# Designing a minibinder for an OmpA family protein

The target is an OmpA family protein from a Myxococcales bacterium.

Target sequence: MLRKYILILSVLSLTAFAGCKKGETETTTPEPEPTPEPAPEPEPEADEENGVRFEGARLVIPRHIQFATGSDEILPESGPLLDSITALLRRARSVDTLHVTGHTDQRGSEEDNQSLSERRAAAVVAALRERGLTLEIDSAGRGESEPLCTDNTPECDERNRRVEFVVERRAE

Starting binder sequence: MAAAAGVGGKMGRRIRRLSPEERRLFNFLRRNVKKQVKKFKTPEELYKYHKRRFRRAPKVKKFPDLLKLAVNYVWEVEKKKAQQ

All structures and binding outcomes here are predicted from models of the target and binder together, not measured.

## Binder helices 2 to 4 and the loop before helix 4

Step 1 gives the binder F28S+K59Y, and the result is predicted to underperform the starting design. Position 28 is in helix 2 and position 59 in helix 4. Neither design settles into a reliable pose, so contacts cannot explain the difference. The starting design remains the running best.

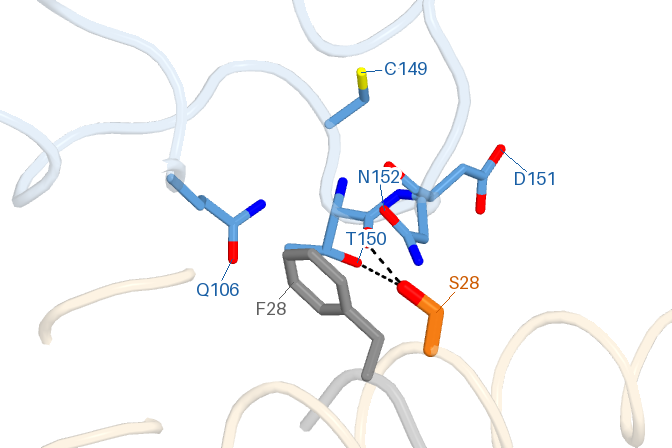
F28S is shown with target Q106, C149, T150, D151 and N152, with the old side chain in gray, the new one in orange and target residues in blue. These views use one predicted model apiece and draw its polar contacts as dashes; only those that persist from model to model count as bonds in the text.

If the binder takes on A57G+V60A in step 2, its modelled engagement with the target is impaired. These replacements trim side chains in the loop and helix 4, but the pose is again too uncertain to suggest a cause. Neither is kept.

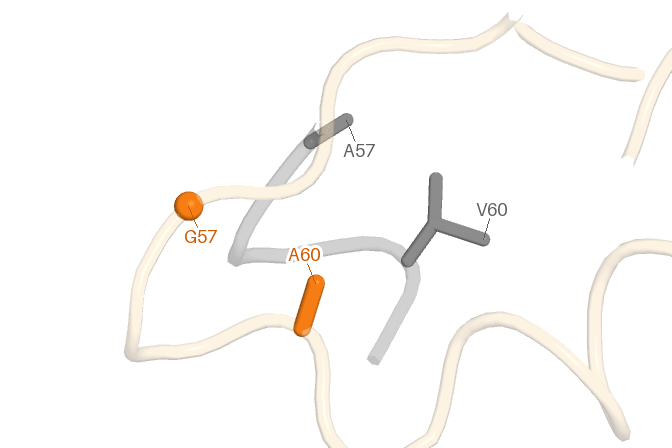
A57G+V60A is shown with the old binder laid onto the new pose and no target residue near enough to draw.

With R53T included in step 3, the binder is expected to outbind the running best. A credible pose emerges, with T53 in helix 3 resting against target S145 and P147. A short, uncharged side chain probably fits this stretch of target loop more easily than a long arginine. R53T is carried forward.

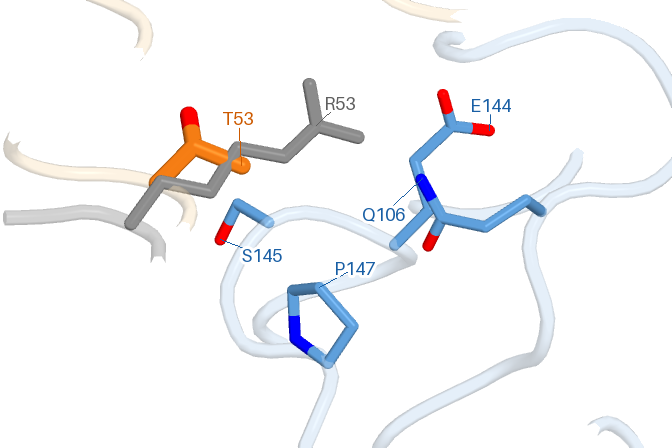
R53T is shown with target Q106, E144, S145 and P147.

The R55H variant of step 4 is predicted to bind less avidly than the running best. In the binder's loop, R55 lies against target E146 and forms a salt bridge with it, despite the nearby positive charge of target R142. With histidine the pose becomes uncertain, perhaps because this shorter, mostly neutral residue cannot maintain the pairing. R55 stays.

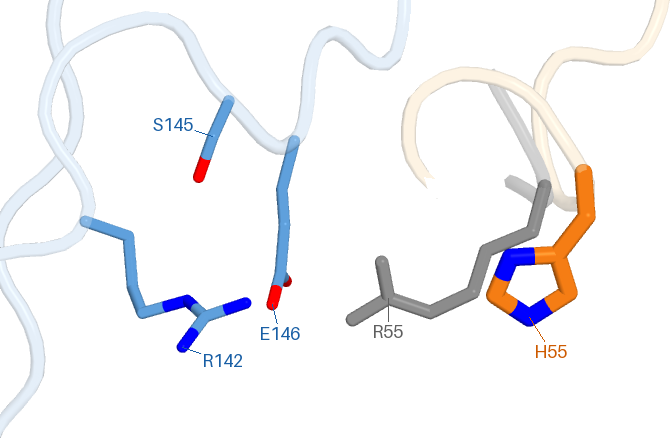
R55H, laid onto the earlier design's pose, is shown with target R142, S145 and E146.

## The binder's contacts with target Q106, E110 and P147 to N152

In step 5, the binder carrying F28S alone is predicted to fall far below the running best. F28 nestles against target Q106, T150, D151 and N152, whereas the serine variant has no dependable pose. The ring appears to supply a broad packing surface that a small polar side chain cannot. F28 is retained.

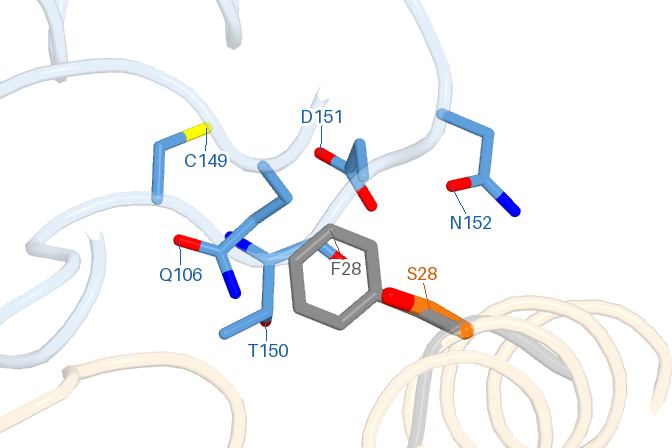
F28S, laid onto the earlier design's pose, is shown with target Q106, C149, T150, D151 and N152.

If step 6 introduces Y49F, engagement is expected to be severely impaired. Y49 in binder helix 3 makes a hydrogen bond to target E110. Phenylalanine lacks only the hydroxyl, yet the model can no longer place the binder with confidence, which suggests that this bond helps fix its position. Y49 stays.

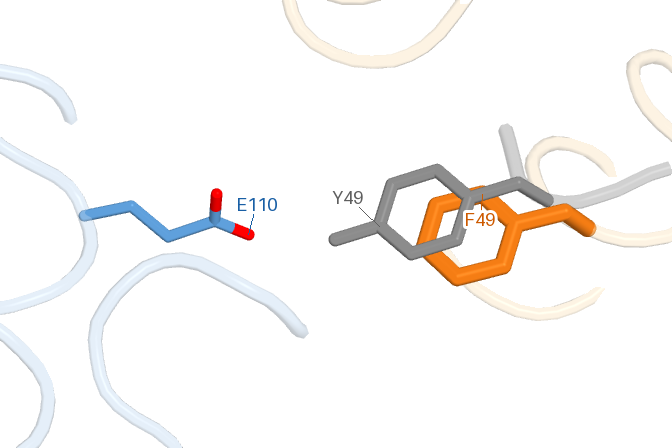
Y49F is shown with target E110.

With F28M+K35I in step 7, the binder is expected to underperform the running best by a wide margin. Besides removing the F28 ring, this takes away K35, a helix 2 lysine that hydrogen bonds to the backbone of target Q106 and G108 and forms a salt bridge with E144. Isoleucine's side chain can do neither. The pose becomes unreliable, though the loss cannot be divided between the replacements, and both are dropped.

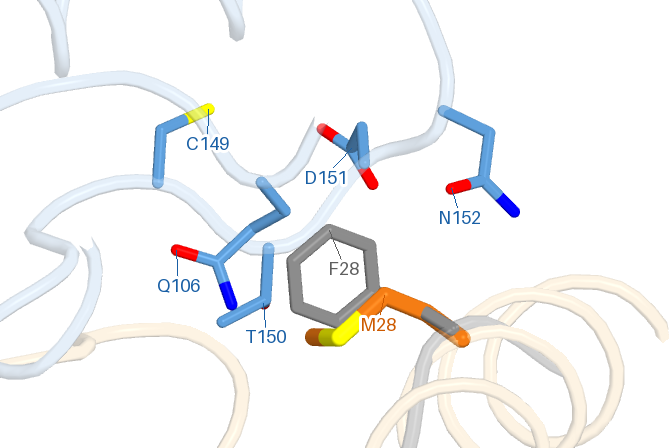
F28M, laid onto the earlier design's pose, is shown with target Q106, C149, T150, D151 and N152.

The F28W variant of step 8 is predicted to bind less avidly than the running best. Tryptophan is still aromatic, but it yields no trustworthy pose in place of phenylalanine's packing on target Q106 and T150 to N152. Together with F28S, this suggests that the site is selective for size and shape. F28 stays.

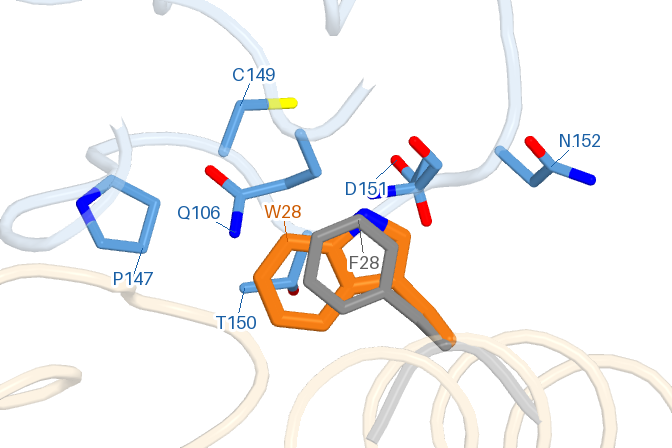
F28W is shown with target Q106, P147, C149, T150, D151 and N152.

Step 9 gives the binder R24N, which is predicted to outperform the running best. R24 in helix 2 only grazes target N152. N24 hydrogen bonds to the backbone of N152, and its own backbone also bonds to that residue. A compact amide seems better suited than arginine to close polar pairing here. R24N is carried forward.

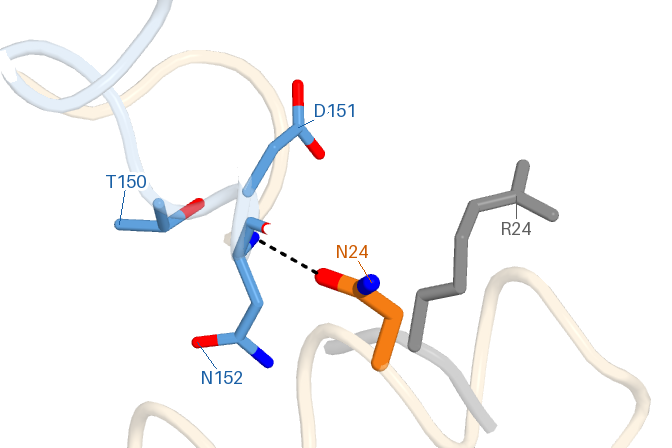
R24N is shown with target T150, D151 and N152.

If the binder takes on A57S in step 10, its computed engagement is greatly weakened. A57 in the loop just brushes target P147, L148 and T150, and with serine the pose is no longer well defined. A hydroxyl may be unwelcome beside this partly nonpolar surface, but such light contacts do not explain so large a loss. A57 is retained.

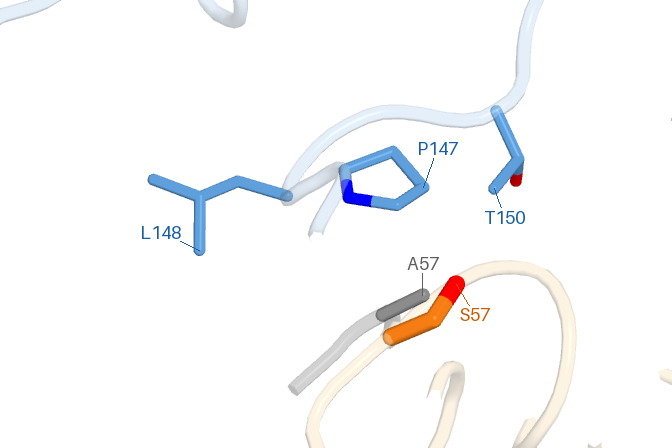
A57S, laid onto the earlier design's pose, is shown with target P147, L148 and T150.

With R30K+K59L in step 11, the binder is expected to outbind the running best by a wide margin. Position 30 in helix 2 makes no lasting target contact with either side chain. Position 59 trades a salt bridge with target D151 for leucine packing against L148 and C149, a natural match of nonpolar surfaces.

The pose also shifts. Binder N24 gains a hydrogen bond to target D151, while R31 and the backbone of F28 gain bonds to Q106. Binder K39 loses its salt bridge with E110, and F54 leaves P147 and T150. The contacts point toward K59L, but neither replacement is tested alone, so the gain belongs to the pair. Both are carried forward.

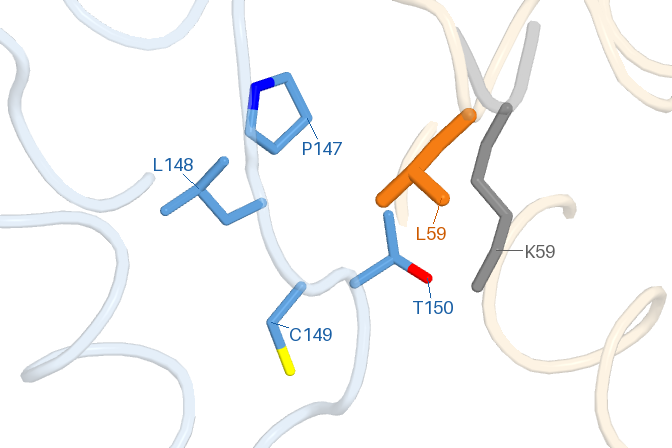
K59L, with the old binder laid onto the new pose, is shown with target P147, L148, C149 and T150.

The L59F variant of step 12 is predicted to bind far less avidly than the running best. F59 lies against target P147 and gives up leucine's contacts with L148 and C149. Binder R31 picks up a hydrogen bond to the T150 backbone, which does not make up the difference. The rigid ring probably fits this patch less well than a branched aliphatic chain. L59 stays.

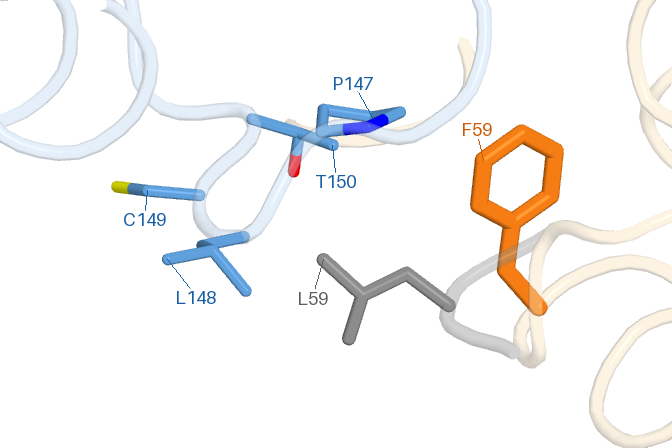
L59F is shown with target P147, L148, C149 and T150.

## Binder helices 2 and 3 against target Q106 to E110 and nearby loops

In step 13, the binder carrying F28T+Q36M is predicted to trail the running best by far. F28 now rests on target Q106, P147 and T150, and Q36 in helix 2 hydrogen bonds to E110. Threonine offers much less surface, and methionine has no amide to donate that bond. No reliable pose remains. Either replacement could be responsible, and neither is kept.

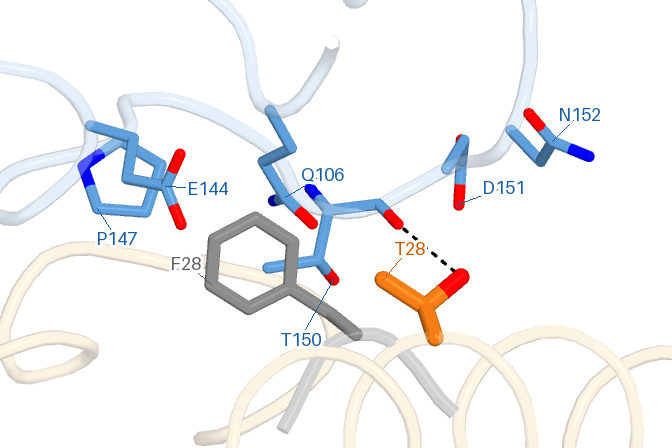
F28T is shown with target Q106, E144, P147, T150, D151 and N152.

If step 14 introduces Y49N, engagement is expected to be impaired. Y49 both packs against target E110 and hydrogen bonds to it, while N49 makes no consistent contact. Binder N32 gains a hydrogen bond to E110 and Q36 settles against it, without fully compensating. Asparagine is polar but apparently too short for this job, so Y49 stays.

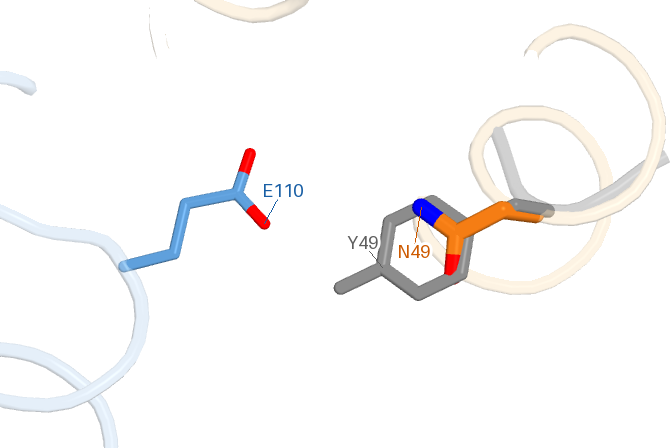
Y49N is shown with target E110.

With F28E+K35I in step 15, the binder is expected to fall well short of the running best, and its pose becomes uncertain. Glutamate replaces the packing ring with a negative charge near the target's acidic E144 and D151. Isoleucine removes the lysine's bonds to the Q106 and G108 backbone and its salt bridge with E144. Both are plausible costs, but they cannot be separated, and the pair is dropped.

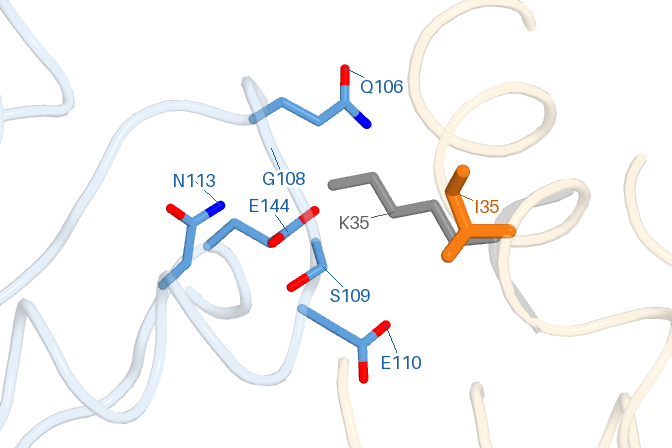
K35I, laid onto the earlier design's pose, is shown with target Q106, G108, S109, E110, N113 and E144.

The R31Y variant of step 16 is predicted to bind much less avidly than the running best. R31 in helix 2 hydrogen bonds to target Q106 and lies along Q106 and N152. Tyrosine leaves the binder without a convincing pose, perhaps because a stiff ring cannot follow the path of arginine's flexible chain and polar tip. R31 stays.

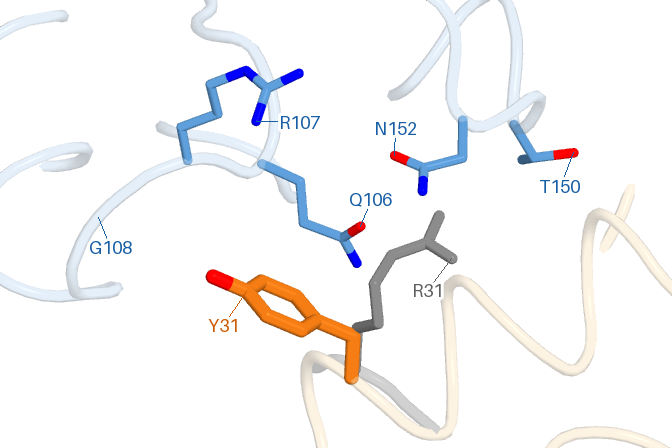
R31Y, laid onto the earlier design's pose, is shown with target Q106, R107, G108, T150 and N152.

Step 17 gives the binder L25H+F28E, which is predicted to underperform the running best severely. L25 in helix 2 only skims target T150, whereas F28 packs against Q106, P147 and T150. The variant cannot be placed reliably. Losing the ring would fit the earlier results at position 28, although L25H may also contribute. Neither is kept.

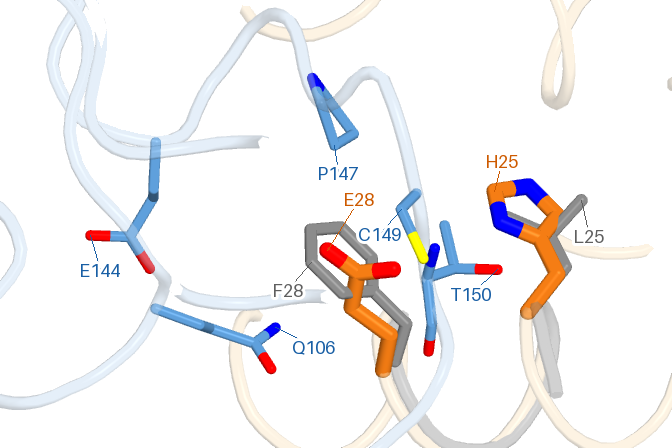
L25H+F28E, laid onto the earlier design's pose, is shown with target Q106, E144, P147, C149 and T150.

If the binder takes on Y49G in step 18, its modelled engagement is weakened. Glycine loses tyrosine's packing and hydrogen bond with target E110, and binder Q36 comes to rest against that residue. Phenylalanine, asparagine and glycine all lack a hydrogen bond donor with tyrosine's reach, which may be their shared problem. The contacts do not explain why Y49F, tried on an earlier design, costs the most. Y49 stays.

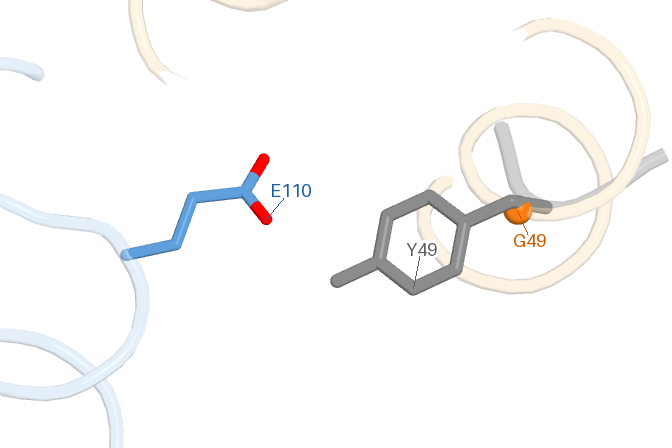
Y49G is shown with target E110.

## What the target wants from a binder

The overall best is the design from step 11, carrying R24N+R30K+R53T+K59L. It has a confidently modelled interface and is predicted to bind far better than the starting design.

Final binder sequence: MAAAAGVGGKMGRRIRRLSPEERNLFNFLKRNVKKQVKKFKTPEELYKYHKRTFRRAPLVKKFPDLLKLAVNYVWEVEKKKAQQ

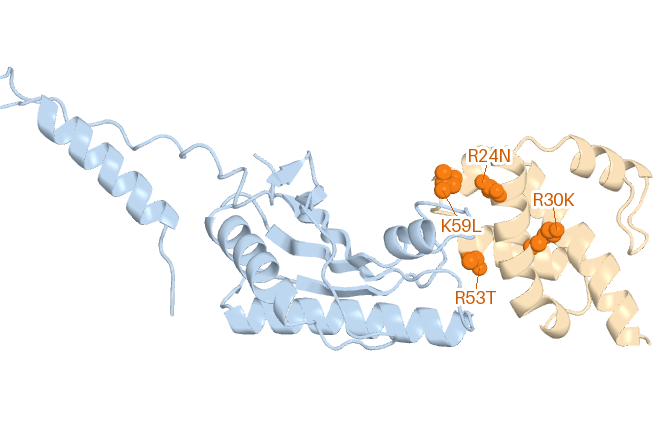
The whole final complex is shown with the target in pale blue, the binder in pale orange and side chains that differ from the start as orange spheres.

The predictions favor a binder whose helix 2 combines one well-fitted ring with polar side chains. Position 28 prefers phenylalanine against target Q106, P147 and T150, position 31 arginine at Q106 and N152, and position 24 a compact amide beside D151. Binder K35 pairs with E144 and the Q106 and G108 backbone, while N32 and Q36 hydrogen bond to E144 and E110, although none of these is changed alone.

Beyond that helix, the models favor tyrosine at 49 to reach target E110, a small threonine at 53 beside F54 on S145, and leucine at 59 against L148 and C149. In the binder's loop, they prefer arginine to histidine at 55 and alanine to serine at 57, both tested before the pose shifts. In the final pose it is R56 that lies against E146, close to the like charge of R142.

The predictions argue against shrinking or enlarging F28, removing the hydroxyl or the length of Y49, and putting tyrosine at 31 or phenylalanine at 59. Across these positions, close fit and well-placed hydrogen bonds appear to matter more than added bulk.